A glutamine on one of the target's helices is the most distinctive feature of this site: a polar side chain met by greasy binder residues from two different loops. The target is a STAS/SEC14 domain-containing protein from Gammaproteobacteria, and the binder is a nanobody. Every structure and every binding outcome here was calculated; none was measured.

Target sequence: MPRLGFAEYHLIEENIVHFITGEGAKLDIEQANTCLDVYRQLDRPLGILVDRSNAYSSSLEFIMMIAELKQIKALAVYVPNQRSAKVADSQKLFFPIPFQYFYEKDEAINWIKQHLD
Starting nanobody: QVQLQESGGGLEQPGGSLRLSCATSGVISNLLLAGWYRQAPGKQRELVATFISGPITLYADFVEGRFTISRDNAKNTVYLQMNGLRPEDTAVYYCHAKIYDENTDKKQEYWGQGTQVTVSS

Folding the sequences together gives this model.
Amino acid sequence: MPRLGFAEYHLIEENIVHFITGEGAKLDIEQANTCLDVYRQLDRPLGILVDRSNAYSSSLEFIMMIAELKQIKALAVYVPNQRSAKVADSQKLFFPIPFQYFYEKDEAINWIKQHLD
Amino acid sequence: QVQLQESGGGLEQPGGSLRLSCATSGVISNLLLAGWYRQAPGKQRELVATFISGPITLYADFVEGRFTISRDNAKNTVYLQMNGLRPEDTAVYYCHAKIYDENTDKKQEYWGQGTQVTVSS
């Protein structure tokens, strides 16, 4: 698939956005605004699968902007290793919605489905 | 008023390729979405690929890298290059656009008439 910008967006079963960060991406306010624009245009409740297969960094501002979006009903983080899992676990504090990391994508998707109406 | 005209559908073998085109006419400003949906008999219409929020692309996960959306702004045309076709891709493919109408302060959606894609051995 062609890559545009800092990430790829894939739609799973119409209600789950698979967000795949590009290698070396830096996620800050501009990238958060892009994510919000994408999600808002889908105009329905969403689950988000954050794919952290590639190395990237995110600012606190990015995290907080995503966490404020009421449209997101659950956020799962696919992590390739324990270091990534620890980062995800530390970020959990900022999310008022169901938030969990997983080592397997299929488990993450099934977990998200449990939180979508 | 915006009008959408699809072309490029047809019959193809598994593993084959087709290129769908969607020509747009009318005043096109503040374009929010421009892309493709499909609907197989007895199933709900589902997203295949779309431009969203400008140049960003969103693909359905089932596309698995087989389809590529593109556009030629000079021709007001959006394309869907479909490679590695499977029988499961058999459906009517619809061009879709969502536009922000400044006069009404509302989003407007437009759909083409659909073009049939059939993949069979």

Numbering runs sequentially along each chain as shown, not by an antibody scheme. The glutamine is the target's Q41. In the starting design, L32 and L33 from CDR1 and I52 from CDR2 packed on it, while the side chain of K98 in CDR3 hydrogen-bonded to its backbone. Nearby, the side chain of S53 hydrogen-bonded to the backbone of the target's D37. Further along CDR2, I56 lay on Y9 and T34, and L58 covered Y9, H10, L11 and L42. Y59 and D61 paired with the target's strand through their backbones. In the framework, L47 packed on L11 and gave a backbone hydrogen bond to E14, while E46 sat uncomfortably near E14, negative beside negative. This was the first current lead.

The first variant carried L33I + S53D + T57N, in CDR1 and CDR2. Carrying these changes, the binder was predicted to attach to the target much less firmly, so the starting design remained the current lead. L33 had packed on Q41, S53 had bonded to D37, and T57 had only grazed L4 and Y9. The model settled on no reliable pose, so the new contacts are unknown. One likely problem is that D53 brought a negative charge towards the equally negative D37.

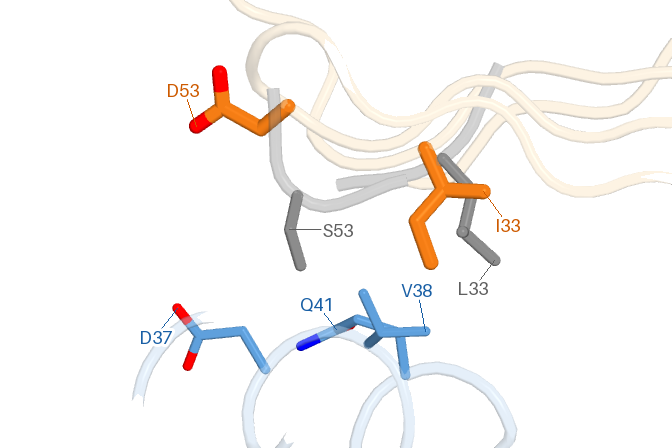
Close-up of L33I and S53D, laid onto the earlier design's pose, with old side chains in gray, new ones in orange and target residues D37, V38 and Q41 in blue. Each close-up shows one of several predicted models, with close polar atoms joined by dashes; the text counts only contacts that most of the models share.

Next came L32H + Y59W + K107Q, one change in each CDR. This variant showed greatly reduced predicted binding to the target, and the lead did not change. L32 had packed on Q41, K107 had lightly touched the same residue, and Y59 had paired through its backbone with Y9 and L11. Again no dependable arrangement emerged. Histidine is more polar than leucine and tryptophan bulkier than tyrosine, so either may have fitted poorly.

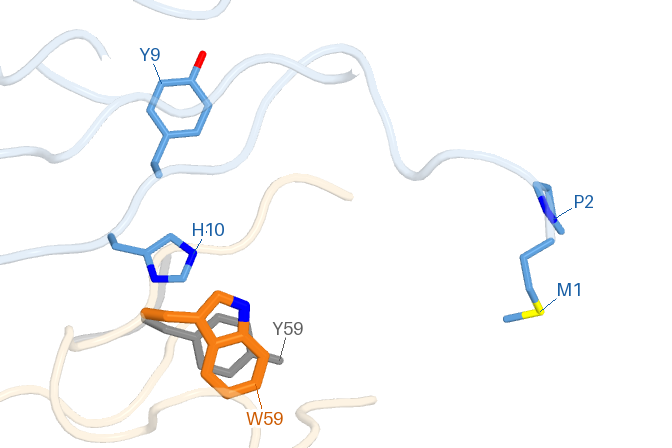
Close-up of Y59W near the target's M1, P2, Y9 and H10.

The following variant combined S53K + P55R, both in CDR2. Due to these changes, the predicted interaction was reinforced, and the variant became the current lead. S53 had offered D37 a hydrogen bond; K53 packed on that residue and formed a salt bridge with it. P55 had made no steady contact, and R55 only brushed T34. The opposite charges of K53 and D37 offer a plausible reason for the gain, though the two changes were not tested apart.

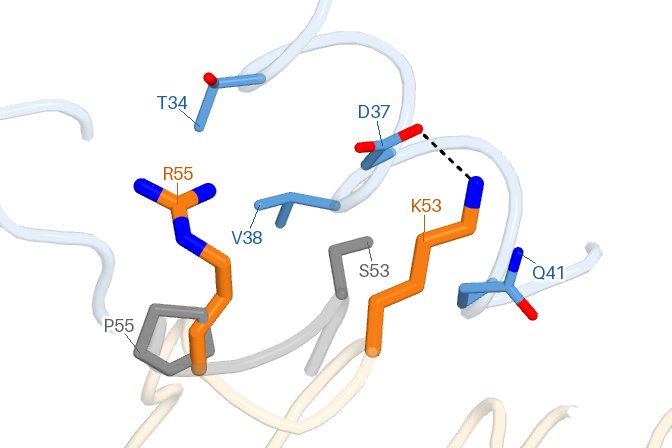
Close-up of S53K and P55R with the target's T34, D37, V38 and Q41.

I52N + L58A followed, again in CDR2. Introduced into this binder, the pair was predicted to be a severe setback for binding, and K53 and R55 stayed in the lead without it. I52 had packed on V38 and Q41, and L58 on Y9, H10, L11 and L42. No trustworthy pose replaced those contacts. Asparagine is polar and alanine small, so the pair probably gave up much of the nonpolar surface that had covered the target here.

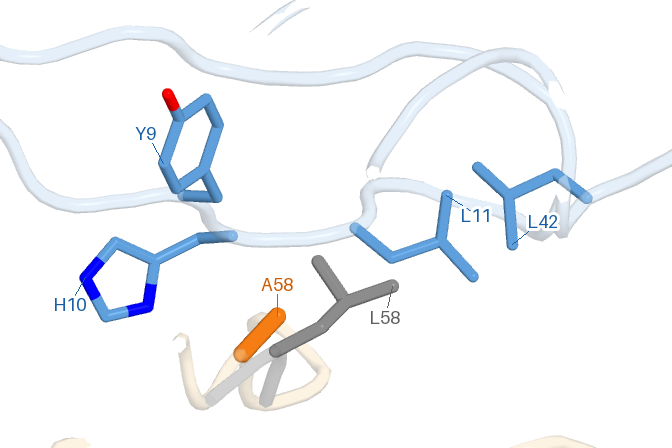
Close-up of L58A, laid onto the earlier design's pose, with the target's Y9, H10, L11 and L42.

L32I + K53L + I56V changed CDR1 once and CDR2 twice. Modelled in complex with the target, this variant was seemingly a far weaker binder, and the lead was kept. I32 still packed on Q41, but neighbouring L33 no longer did. L53 reached D37 and Q41 without the salt bridge, and V56 exchanged T34 for L4 while keeping Y9 and V38. Loss of the positive charge facing D37 is a reasonable suspect, but not the only one.

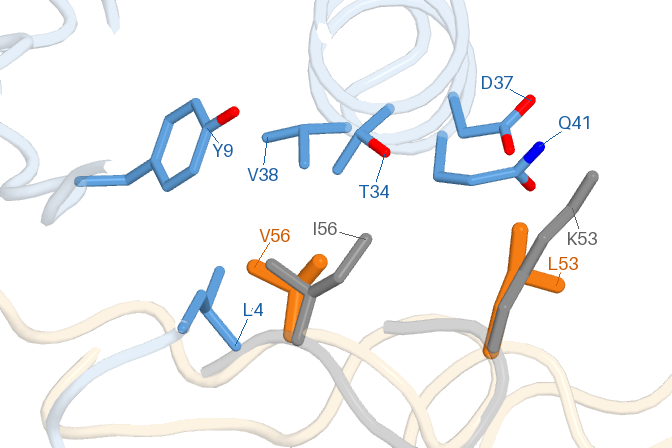
Close-up of K53L and I56V with the target's L4, Y9, T34, D37, V38 and Q41.

Three neighbouring CDR2 positions changed together in I56K + L58M + Y59T. Benchmarked against the current lead, this variant ranked far lower for predicted binding and was not carried forward. I56 had packed on Y9, T34 and V38, L58 on Y9, H10, L11 and L42, and Y59 had bonded backbone to backbone with L11. The model gave no clear replacement pose. K56 would have put a charge where a nonpolar side chain had been, which may have been costly.

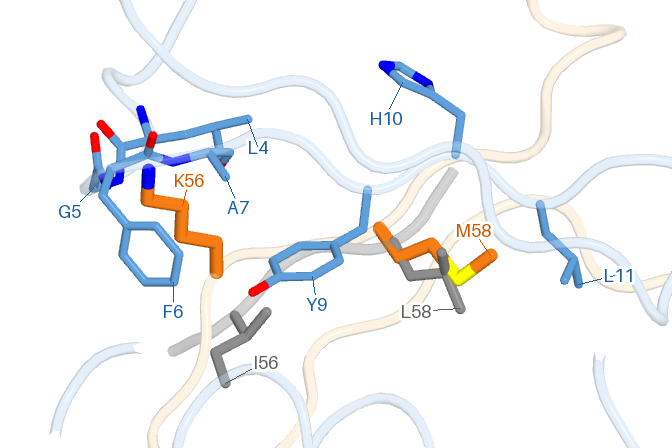
Close-up of I56K and L58M, laid onto the earlier design's pose, with the target's L4, G5, F6, A7, Y9, H10 and L11.

I52V + T57I exchanged two more CDR2 side chains. Carrying them, the binder was predicted to attach to the target more firmly, and this variant became the current lead. V52 kept its packing on Q41 but let go of V38. T57 had barely met Y9, whereas I57 packed on P2. K107, itself unchanged, gained a salt bridge with D43. Added nonpolar contact from I57 may have helped, but the share owed to each change is unknown.

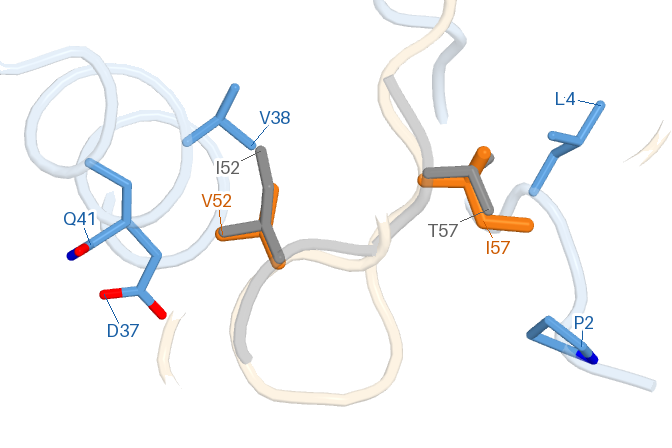
Close-up of I52V and T57I with the target's P2, L4, D37, V38 and Q41.

K53Y + K98N replaced a lysine in CDR2 and another in CDR3. The variant showed greatly reduced predicted binding to the target, so both lysines stayed. K53 had held its salt bridge with D37; K98 had bonded to the backbone of Q41 and formed a salt bridge with D43. No reliable pose showed what took their place. Both new side chains are uncharged, so the loss of positive charge opposite two aspartates is a likely contributor.

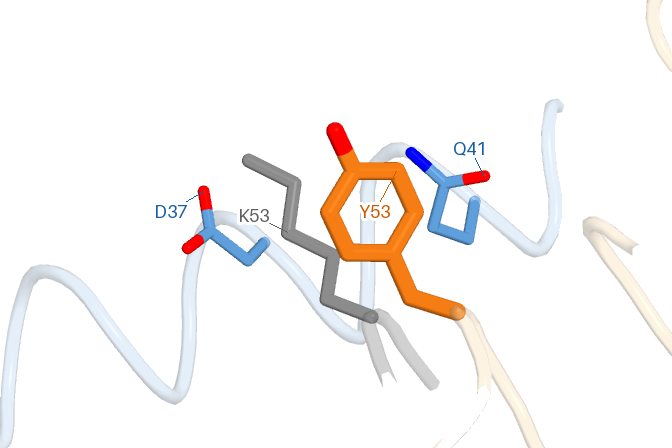
Close-up of K53Y with the target's D37 and Q41.

L32F + L58Y put aromatic rings at a CDR1 and a CDR2 position. Due to these changes, the predicted interaction was badly undermined, and the lead stood. L32 had packed on Q41, and L58 had spread over Y9, H10, L11 and L42. The new placement could not be modelled with confidence. Both rings are larger than leucine, and the space available may not have allowed for them.

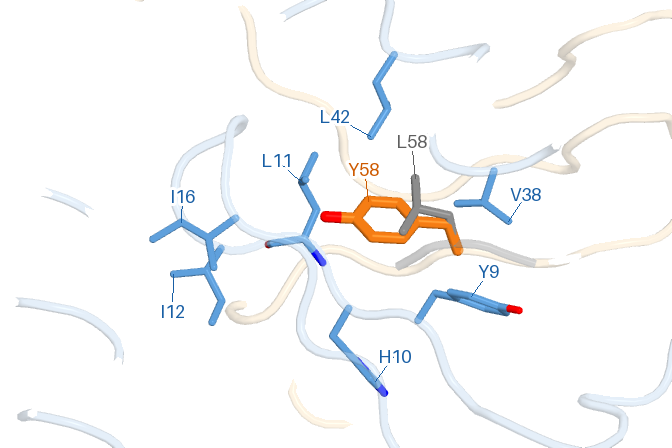
Close-up of L58Y, laid onto the earlier design's pose, with the target's Y9, H10, L11, I12, I16, V38 and L42.

V52Y + L58M returned to two CDR2 positions. Introduced into this binder, the pair was predicted to be a severe setback for binding, leaving V52 and L58 in the lead. V52 had packed on Q41, and L58 had kept its broad contact with Y9, H10, L11 and L42. Once more, no firm pose resulted. Tyrosine is far bulkier than valine, which may have crowded the helix, but the effect of L58M cannot be separated from it.

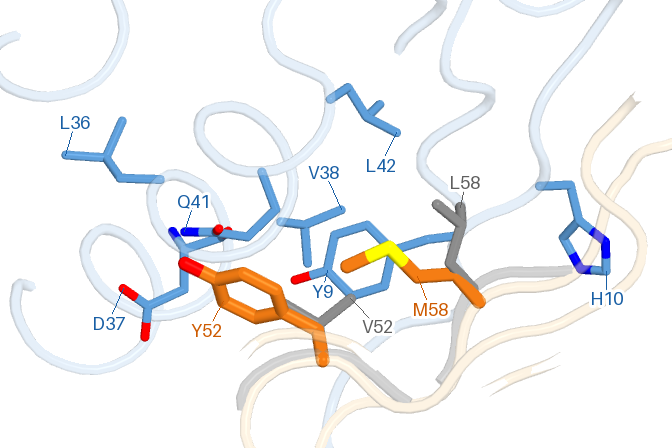
Close-up of V52Y and L58M, laid onto the earlier design's pose, with the target's Y9, H10, L36, D37, V38, Q41 and L42.

K53L + I56V then appeared without the earlier CDR1 change. Modelled in complex with the target, this variant was seemingly a far weaker binder, and the lead was retained. L53 still packed on D37 but lost the salt bridge; V56 kept Y9 and V38 but lost T34. L32I was therefore not needed for a poor result. The missing charge pair fits the outcome, as does the smaller side chain at 56, and the two remain entangled.

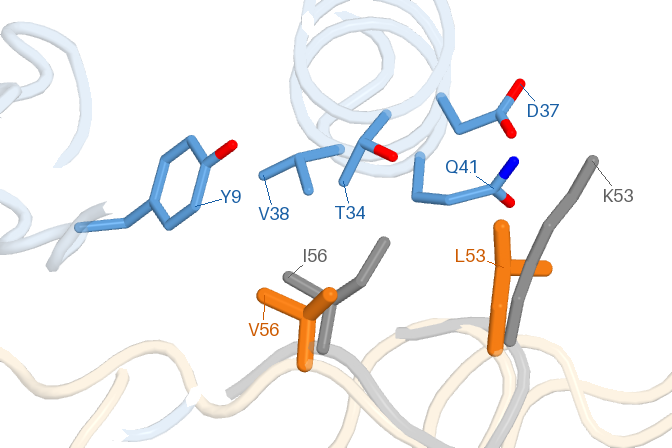
Close-up of K53L and I56V with the target's Y9, T34, D37, V38 and Q41.

L33M + Y59I + K107Q touched all three CDRs. Benchmarked against the current lead, this variant ranked higher for predicted binding and replaced it. M33 packed on Q41 as L33 had. I59 kept the backbone bonds with Y9 and L11 and added packing on H10, while L58 exchanged H10 for V38. Q107 gave up the salt bridge with D43. The extra nonpolar contact from I59 may have outweighed that loss, though the changes were not separated.

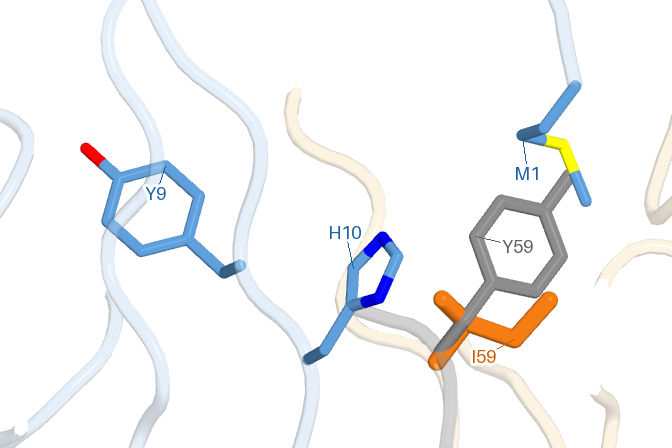
Close-up of Y59I with the target's M1, Y9 and H10.

L58M + K98S altered one CDR2 and one CDR3 position. Carrying both, the binder was predicted to attach to the target much less firmly, so neither was kept. L58 had packed on Y9, V38 and L42, while K98 had hydrogen-bonded to both the backbone and the side chain of Q41. The model offered no settled pose. Serine is shorter than lysine and uncharged, so it may not have replaced those bonds.

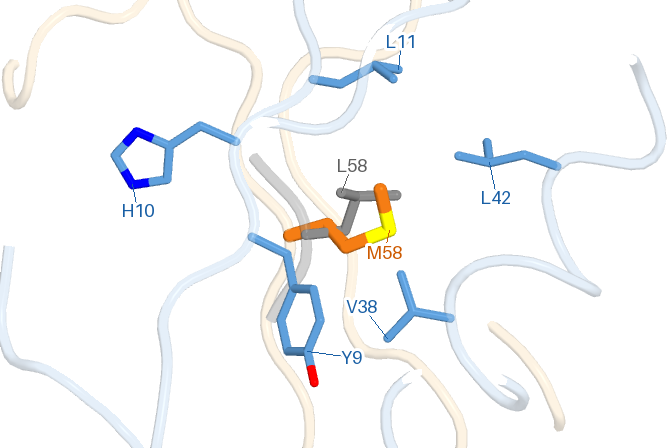
Close-up of L58M, laid onto the earlier design's pose, with the target's Y9, H10, L11, V38 and L42.

L32I + I59V made two modest nonpolar exchanges. The variant showed greatly reduced predicted binding to the target, and the lead was unchanged. L32 had by now only grazed Q41, while I59 had packed on H10 and paired through its backbone with Y9 and L11. No reliable pose was found. Valine's smaller side chain may have covered H10 less well, but the known contacts do not fully explain so large a drop.

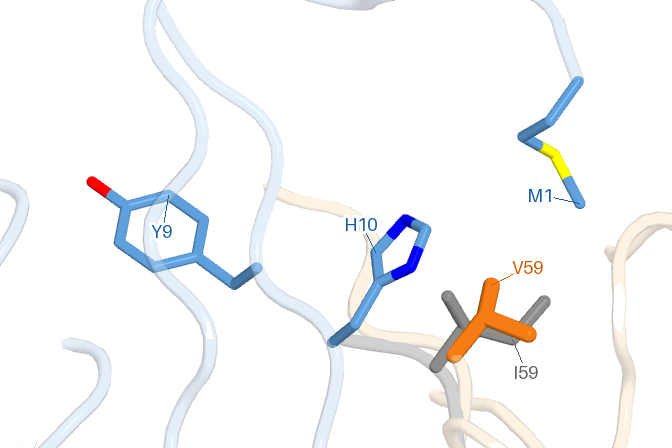
Close-up of I59V, laid onto the earlier design's pose, with the target's M1, Y9 and H10.

M33S + R55K + I56M came next, spanning CDR1 and CDR2. Due to these changes, the predicted interaction was undermined, clearly though less drastically than in many variants, and the lead held. S33 replaced packing on Q41 with a hydrogen bond, and K55 grazed L4 just as R55 had. M56 kept T34 and V38 but lost Y9. V52 gained V38, while E46 lost its packing on E14 and L47 its backbone bond there. Reduced nonpolar contact is a likely factor.

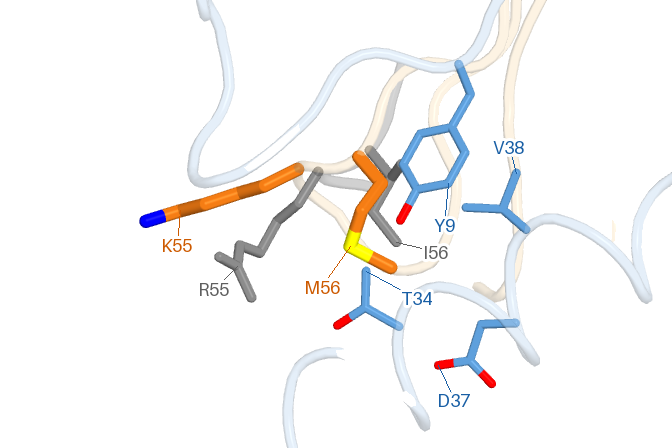
Close-up of R55K and I56M with the target's Y9, T34, D37 and V38.

I59M + K98R changed CDR2 and CDR3 once each. Introduced into this binder, the pair was predicted to be a severe setback for binding, and I59 and K98 remained. I59 had packed on H10 beside its backbone bonds to Y9 and L11; K98 had held Q41 by backbone and side chain. No dependable pose followed. Arginine keeps the positive charge, so charge alone seems not to be enough at 98; its larger size may have mattered.

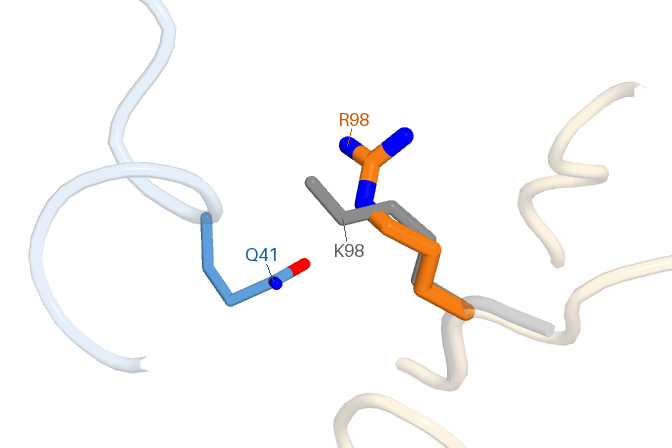
Close-up of K98R, laid onto the earlier design's pose, with the target's Q41.

The overall best was therefore the L33M + Y59I + K107Q variant, which also carried S53K, P55R, I52V and T57I from earlier leads. It was predicted to bind far better than the starting design, with a confidently modelled interface.

Final nanobody: QVQLQESGGGLEQPGGSLRLSCATSGVISNLLMAGWYRQAPGKQRELVATFVKGRIILIADFVEGRFTISRDNAKNTVYLQMNGLRPEDTAVYYCHAKIYDENTDKQQEYWGQGTQVTVSS

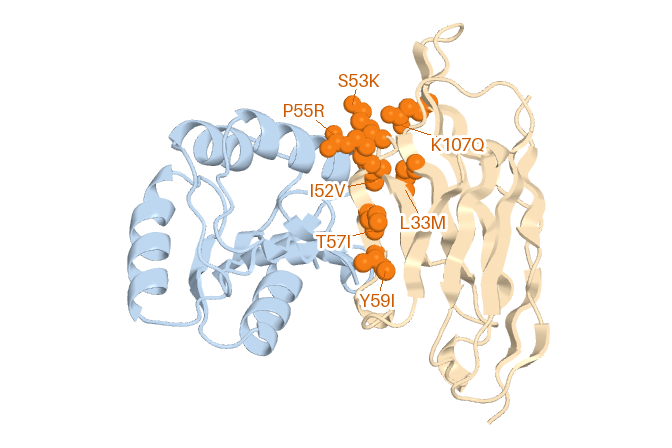
The whole final complex, with the target in pale blue, the binder in pale orange and the side chains that differ from the start shown as orange spheres.

What this target wants, as far as the predictions can say, is a mostly nonpolar CDR2 with a positive charge at one end. They favor lysine at 53, facing D37; aspartate, leucine and tyrosine there all came with large losses, though always beside other changes. At 56, isoleucine covers Y9, T34 and V38, and variants with valine, lysine or methionine all did worse. Leucine at 58 looks equally hard to replace: methionine failed with three different sets of partners, and alanine and tyrosine fared no better, though none was tried alone. At 59, isoleucine adds contact with H10 while the backbone holds Y9 and L11; tryptophan, threonine, valine and methionine all appeared in much weaker variants.

Around Q41, the predictions favor a compact valine at 52, a nonpolar methionine or leucine at 33, and lysine at 98, where asparagine, serine and arginine each accompanied a large loss. Leucine at 32 is best left alone. Isoleucine at 57 came with a gain, whereas the salt bridge from K107 to D43 proved dispensable. The things to avoid are negative charge near D37, polar or oversized side chains at 52 and 58, and the assumption that a similar residue will do. One blemish persists even in the best design: the binder's E46 still sits close to the target's E14, like charge beside like, and no variant tested a replacement.